Designing a minibinder against an MGMT family protein

A glutamate projects from a helix of the target, an MGMT family protein from Ignisphaera aggregans, amid a site rich in leucines and isoleucines. A 72-residue minibinder lies across this site, pairing its first strand with a target strand. All structures and outcomes here are computed, and none has been checked by experiment.

Target sequence: MPITVIEIYRNNILVRKALYEDLKELIYTLVQLIPIGHVVTYSDIAKILGINPRLVGIILSKNNQPIIIPCHRVISSKGLGGYTLLGKKALNLKNELLQIESRGRIAKINLCDYLGLNKLCERHRKL

Starting binder: MIIFVSMKFKNKKELEEFFNGELGKKLEEILEKIEEEYEEEFSPEVIEKITLEKDDDDDEYLKVRKIFVPKN

In silico complex, binder last:
């Protein structure tokens, strides 16, 4: 699935294809849109971008700005999934953050629905 | 197809000058060109995230990210 990047530099606008770092920034941006007290799945994010949910997981594990980029709000369909902080697994912290943010009532949402992107997500399913 | 725009502005004034000025108009023209080239209409409802961040010198800036998605 093609992702086009528009880069503004000084008084110039450059149009180019996305590189890995752009995909990373895009995923982190989508994660920052997940409301506090809520969670989504890796698959929810993957459907928006038309990519493999495992790639989403790999990119989120490289997050070097925890809390600012709230990757703890991304879970697997079967449980919490993984969570890495400073190169170490921190699944207990993931659960604690979710409990604090939700005041004990974690709410799962469908990110495609929440952002109004159901048509895009359906297009990516067919690809 | 998704279009991802990432921008940095020193402050709100610079952001407003960009979008109200020549560069903002040029951005709109580029989006129209992309629509024509790929025969794709993009939703007028853009997904936007604005954050206040610090650069390597601890100077604050506004980071604006826009995600344009197909209309259909």
């Amino acid at each position: 699935m093609p992702i086009t990047v528009i880069e503004i530099y000084r008084n110039n606008i450059l149009v180019r294809k996305a590189l890995y770092e752009d995909l990373k920034e895009l995923i982190y941006t989508l994660v920052q849109l997940i409301p506090i007290g809520h969670v989504v799945t890796y698959s929810d994010i993957a459907k928006i971008l038309g990519i493999n949910p495992r790639l989403v997981g790999i990119i989120l594990s490289k997050n070097n700005q925890p809390i600012i980029i709230p990757c703890h709000r991304v879970i697997s369909s079967k449980g919490l999934g993984g969570y890495t902080l400073l190169g170490k697994k921190a699944l207990n912290l993931k659960n604690e953050l979710l409990q604090i943010e939700s005041r004990g009532r974690i709410a799962k949402i469908n990110l495609c629905d929440y952002l109004g992107l159901n048509k895009l997500c359906e297009r990516h399913r067919k690809l | 197809m998704i279009i991802f725009v990432s921008m940095k502005f020193k402050n709100k004034k610079e952001l407003e000058e960009f979008f109200n000025g020549e560069l903002g108009k040029k951005l709109e023209e580029i989006l129209e060109k992309i629509e024509e080239e790929y025969e794709e209409e993009f939703s007028p409802e853009v997904i936007e995230k604005i954050t206040l961040e610090k650069d390597d010198d601890d100077d604050e800036y506004l980071k604006v990210r826009k995600i344009f998605v197909p209309k259909n």

Each step alters the binder and is compared with the best design so far, initially the starting one. Substitutions are carried forward only where stated.

Problem 1. Binder Ile2 touches target Met1, Leu49 and Leu120 and makes backbone hydrogen bonds with target Pro2 and Thr4; binder Lys8 has no steady contact. Would the p.Ile2Leu, p.Lys8Ser variant be predicted to bind better or worse?

Solution. Neither; about the same. Leu2 keeps the backbone bonds and both leucine contacts, while Ser8 bonds to the backbone of target Ile8. One branched hydrocarbon probably stands in for the other.

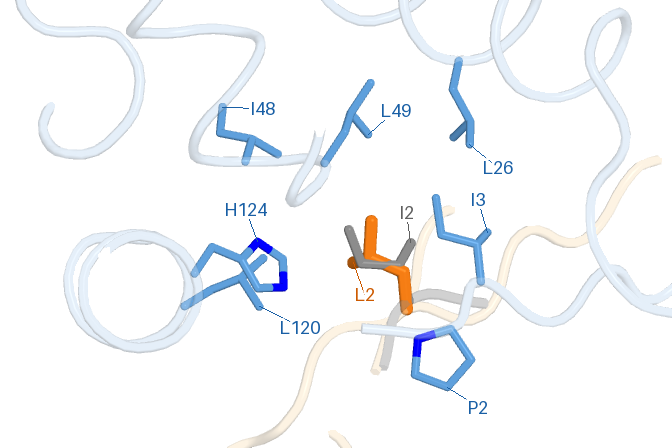
The p.Ile2Leu substitution near target Pro2, Leu49 and Leu120, with the old side chain gray, the new one orange and target residues blue. Only one of the repeated predictions is pictured each time, with dashes for its possible hydrogen bonds; the text goes by what most predictions agree on, which may be fewer bonds.

Problem 2. Binder Lys63 forms a salt bridge with target Glu25, and binder Pro70 rests against target Leu120 and Arg123. True or false: p.Lys63Asn with p.Pro70Gln is predicted to favor binding.

Solution. False; the pair is predicted to disfavor it. Asn63 offers Glu25 only a neutral hydrogen bond, and Gln70 keeps Arg123 but loses Leu120. The lost charge pairing may matter, though the two effects cannot be separated.

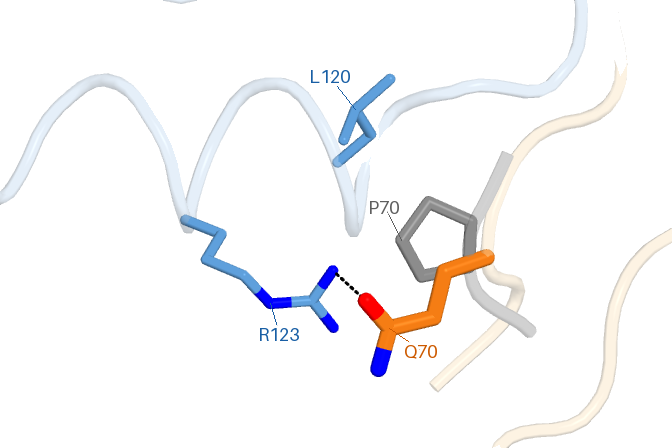
The p.Pro70Gln substitution with target Leu120 and Arg123.

Problem 3. Binder Arg65, on the third strand, hydrogen-bonds to target Thr29 and Gln32. Please say whether p.Arg65Asp tends to improve or spoil predicted binding.

Solution. It seems to do neither. Asp65 loses those bonds and brings a like charge near target Glu25. The contacts do not explain why this is tolerated.

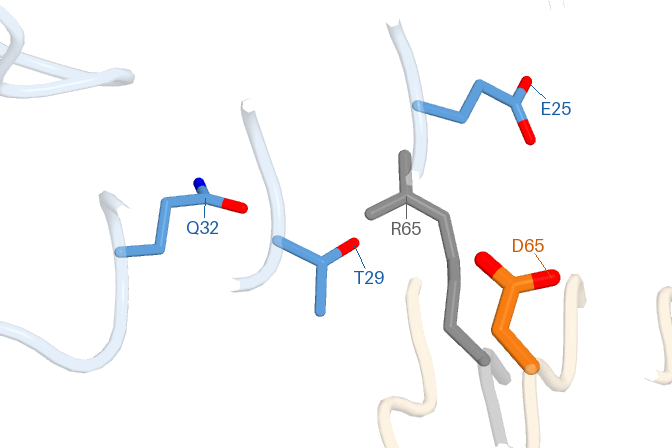
The p.Arg65Asp substitution with target Glu25, Thr29 and Gln32.

Problem 4. Binder Leu23, on the second helix, touches target Asn11, while binder Lys63 pairs with target Glu25. Tell me whether p.Leu23Ile with p.Lys63Glu affects modelled binding.

Solution. It seems to: modelled binding weakens. Ile23 keeps Asn11 and adds target Ile13, but Glu63 finds no steady partner. Reversing the charge that faces Glu25 is a plausible cause, although it is not tested alone.

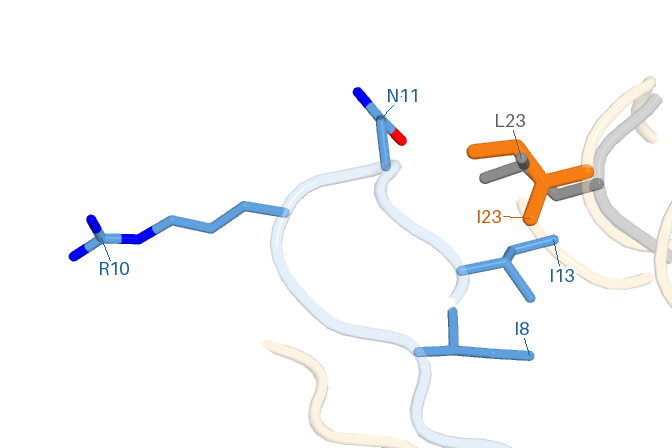
The p.Leu23Ile substitution with target Ile8, Asn11 and Ile13.

Problem 5. Binder Arg65 reaches target Thr29 and Gln32 on the helix. Is predicted complex formation favored or disfavored by p.Arg65His?

Solution. Neither; it is essentially unaffected. The shorter His65 lies against target Glu25 instead. Together with the aspartate result, this suggests the arginine's hydrogen bonds are dispensable in the starting design.

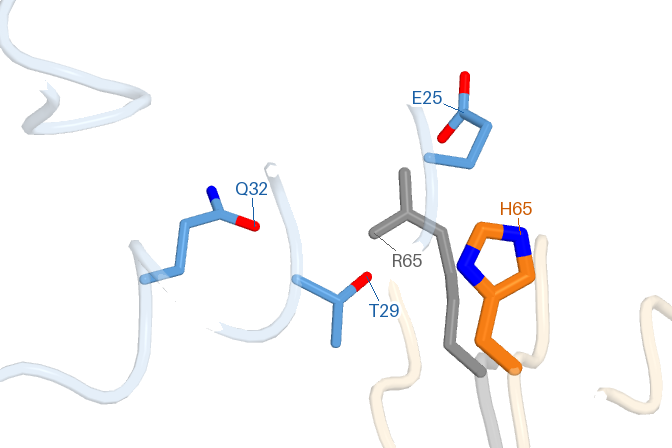
The p.Arg65His substitution with target Glu25, Thr29 and Gln32.

Problem 6. Binder Leu23 meets target Asn11, and binder Pro70 meets target Leu120 and Arg123. Would the p.Leu23Tyr, p.Pro70Lys variant be expected to bind better or worse?

Solution. Worse than the best design so far. Tyr23 gains no partner for its extra bulk. Lys70 touches only Arg123, whose salt bridge with binder Glu40 disappears. A positive side chain may sit poorly beside that arginine, but either substitution could be responsible.

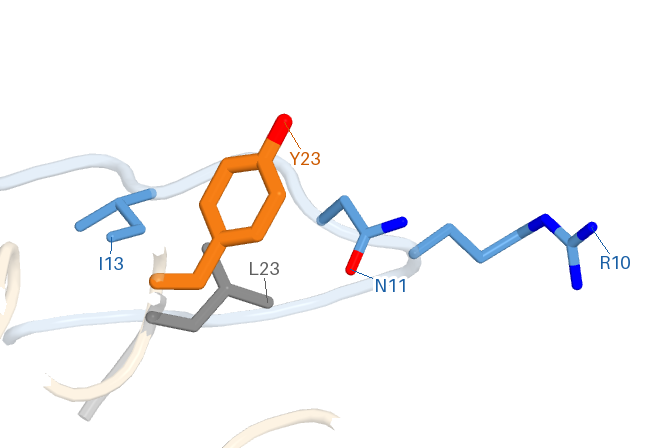
The p.Leu23Tyr substitution with target Arg10, Asn11 and Ile13.

Problem 7. Binder Ile34 grazes target Ile6 and Val15, and binder Pro70 lies against target Leu120 and Arg123. True or false: p.Ile34Val with p.Pro70Glu is predicted to favor binding.

Solution. False; predicted binding is about the same. Val34 has no steady contact, and Glu70 only brushes target Leu117 and Arg123. The Leu120 contact and binder Glu40's salt bridge vanish here too, so those losses alone are unlikely to explain steps 2 and 6.

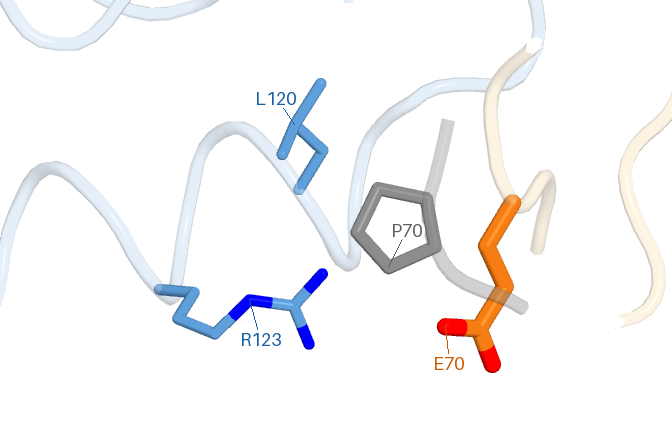
The p.Pro70Glu substitution with target Leu120 and Arg123.

Problem 8. Binder Met7, on the first strand, leans against target Ile8. Please say whether p.Met7Ala tends to improve or spoil predicted binding.

Solution. It tends to improve it, and this becomes the best design so far. Ala7 still touches Ile8, and binder Ser6 gains a backbone hydrogen bond with target Ile6. A small side chain may let the strands settle together, but that bond also appears in variants that do no better, so the contacts leave the reason open.

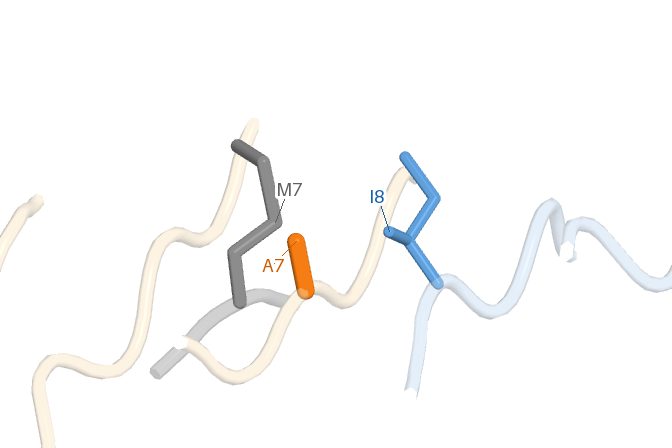
The p.Met7Ala substitution with target Ile8.

Problem 9. Binder Ile67, on the third strand, contacts target Leu26. Tell me whether p.Ile67Tyr affects modelled binding.

Solution. It seems to: modelled binding weakens. Tyr67 still meets Leu26, but binder Phe4 loses touch with target Glu25. The large ring probably crowds a space better suited to a compact aliphatic side chain.

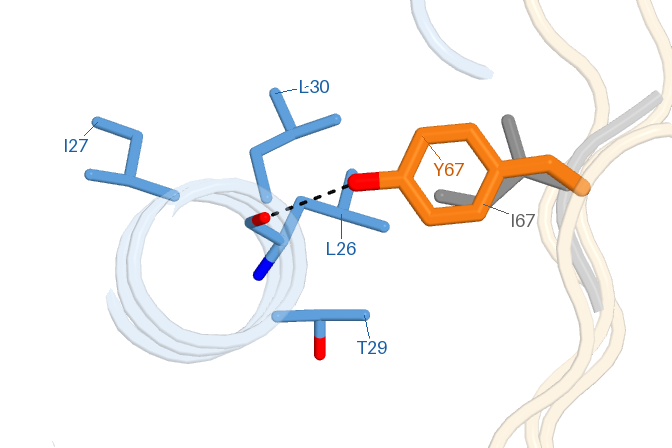
The p.Ile67Tyr substitution with target Leu26, Thr29 and Leu30.

Problem 10. Binder Ser6 makes backbone hydrogen bonds with target Ile6 and Ile8, and binder Glu40 forms a salt bridge with target Arg123. Is predicted complex formation favored or disfavored by p.Ser6Lys with p.Glu40Val?

Solution. Favored, and both join Ala7 in the best design so far. Lys6 keeps the backbone bonds, touches target Val5 and forms salt bridges with target Asp22 and Glu25, despite the like charge of target Arg16 nearby. Val40 has no steady contact. Reaching the acidic patch is the likelier explanation, though neither substitution is isolated.

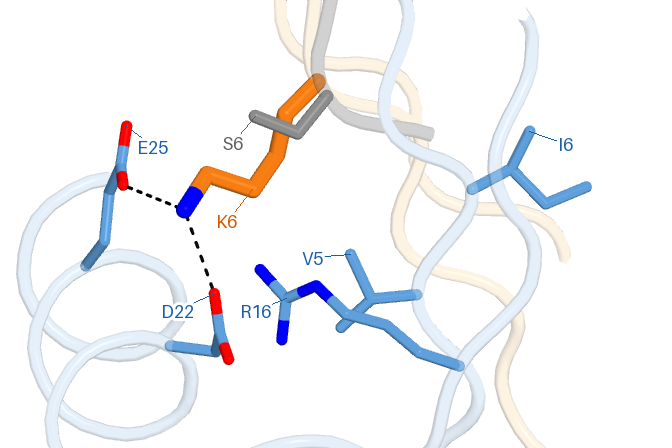
The p.Ser6Lys substitution with target Val5, Arg16, Asp22 and Glu25.

Problem 11. Binder Pro70 now only skims target Leu120 and Arg123. Would the p.Pro70Val variant be predicted to bind better or worse?

Solution. Worse. Val70 faintly contacts Arg123 alone, and binder Arg65 shifts from target Thr29 and Gln32 to Glu25. Proline may help by stiffening this loop, although glutamate was tolerated in step 7, so the reason is uncertain.

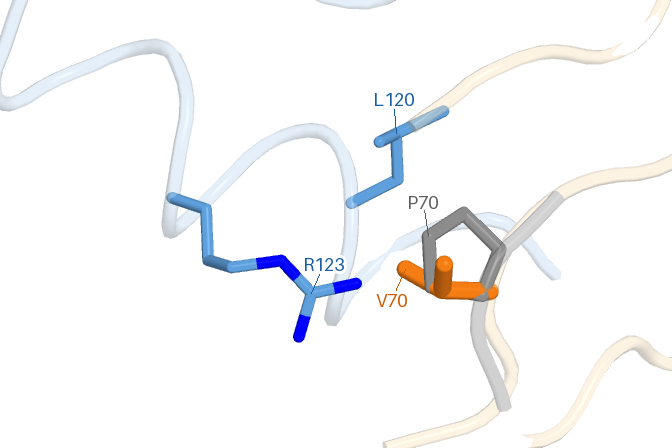
The p.Pro70Val substitution with target Leu120 and Arg123.

Problem 12. Binder Phe4 bonds to the backbone of target Thr4 and Ile6 and lies against target Glu25 and Leu26; binder Ile34 grazes target Ile6. True or false: p.Phe4Asn with p.Ile34Phe is predicted to favor binding.

Solution. False; the pair is predicted to disfavor it strongly. Asn4 keeps the backbone bonds and Leu26 but loses Glu25, as does binder Lys63's salt bridge. Phe34 reaches target Thr4 and Val15, while binder Leu31 leaves target Ile6. A small amide probably fills the ring's hydrophobic site poorly, and crowding by Phe34 may contribute.

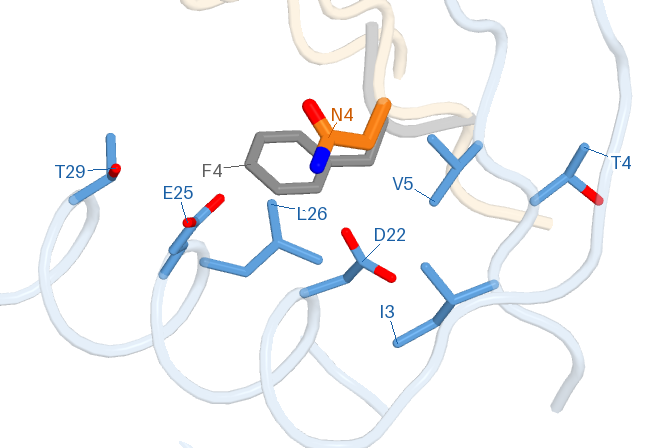
The p.Phe4Asn substitution with target Thr4, Glu25 and Leu26.

Problem 13. Binder Lys26 touches target Ile13, and binder Val69 sits against target Leu117 and Leu120. Please say whether p.Lys26Arg with p.Val69Thr tends to improve or spoil predicted binding.

Solution. It seems to do neither. Both new residues keep the same partners, probably because arginine preserves the long, charged side chain and threonine the branched shape.

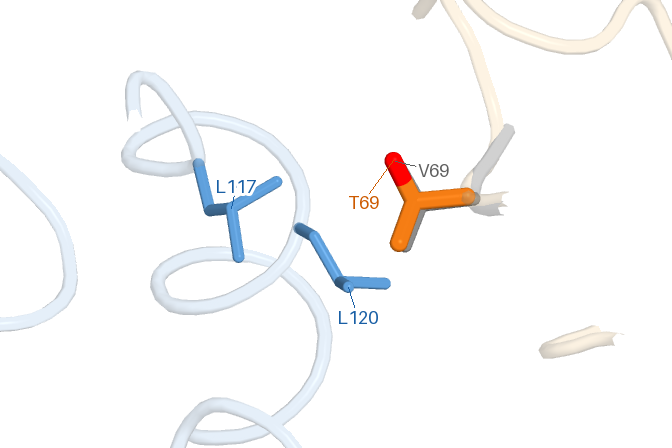
The p.Val69Thr substitution with target Leu117 and Leu120.

Problem 14. Binder Arg65 still hydrogen-bonds to target Thr29 and Gln32. Tell me whether p.Arg65Gln affects modelled binding.

Solution. It seems to: modelled binding weakens. Gln65 bonds to target Glu25 and Thr29, giving up Gln32. Aspartate and histidine were tolerated before Ala7, Lys6 and Val40 entered the binder, so this position may depend on its surroundings; the contacts offer no clear cause.

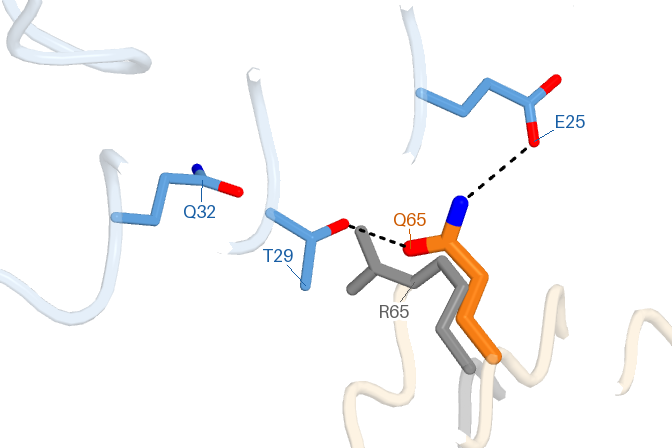
The p.Arg65Gln substitution with target Glu25, Thr29 and Gln32.

Problem 15. Binder Ile2 contacts target Leu49 and Leu120 and bonds to the backbone of target Pro2 and Thr4; binder Leu23 touches target Asn11. Is predicted complex formation favored or disfavored by p.Ile2Val with p.Leu23Arg?

Solution. Disfavored. Val2 loses both leucines and the Pro2 bond, while Arg23 hydrogen-bonds to the Asn11 backbone and touches target Ile13. Valine may be too short where leucine sufficed, though Arg23 could share the blame.

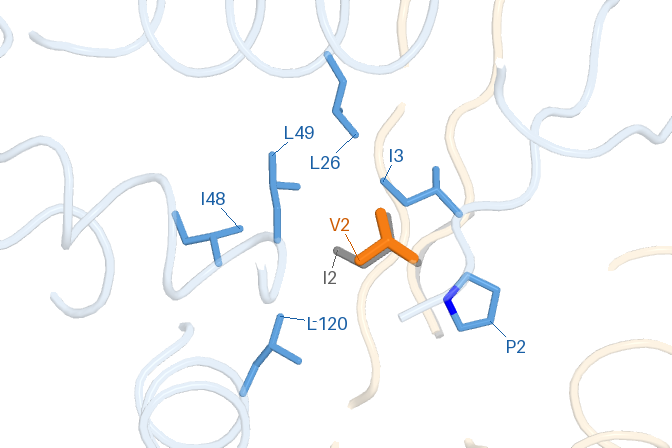
The p.Ile2Val substitution with target Pro2, Leu49 and Leu120.

Problem 16. On the binder's second helix, Leu23 meets target Asn11 and Leu31 meets target Ile6. Would the p.Leu23Pro, p.Leu31Ala variant be expected to bind better or worse?

Solution. Worse. Pro23 makes only glancing contact with target Asn11 and Ile13, and Ala31 no longer reaches Ile6. Proline may strain the helix while alanine leaves a hydrophobic gap.

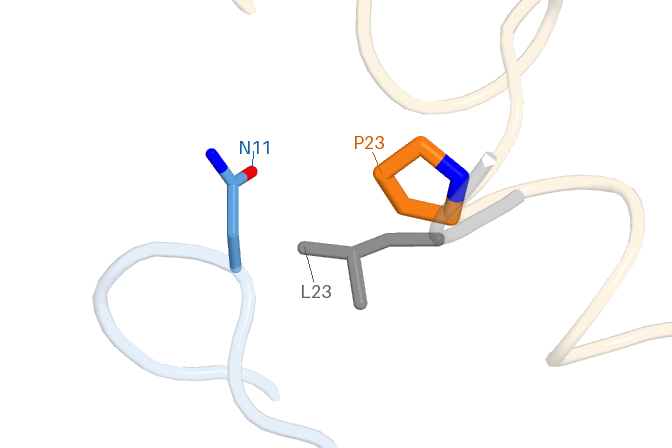
The p.Leu23Pro substitution with target Asn11.

The overall best design comes from step 10 and carries p.Ser6Lys, p.Met7Ala and p.Glu40Val. It is predicted to bind far better than the starting design, with a confidently modelled interface.

Final binder: MIIFVKAKFKNKKELEEFFNGELGKKLEEILEKIEEEYEVEFSPEVIEKITLEKDDDDDEYLKVRKIFVPKN

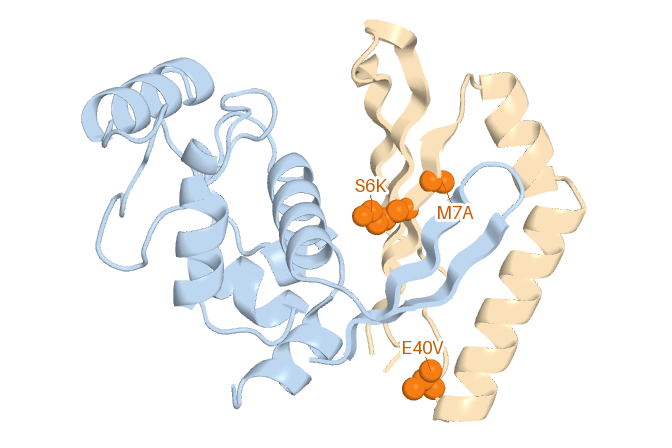
The whole final complex, with the target pale blue, the binder pale orange and side chains that differ from the start as orange spheres.

The predictions favor a binder strand paired with the target backbone from Pro2 to Ile8, with isoleucine or leucine at binder position 2, phenylalanine at 4 and a small alanine at 7. Lysines at binder positions 6 and 63 suit the target's acidic patch, both meeting Glu25 and the first also Asp22. The favored binder keeps Leu23 and Leu31 toward the target's loop and strand, Ile67 against target Leu26, and valine or threonine at 69 against target Leu117 and Leu120.

In the improved binder, the predictions argue against glutamine at 65, tyrosine at 67 and valine at 70, each tried alone. More tentatively, since these changes come in pairs, they discourage shrinking binder residues 2, 4 or 31, replacing Leu23, or removing the positive charge at 63.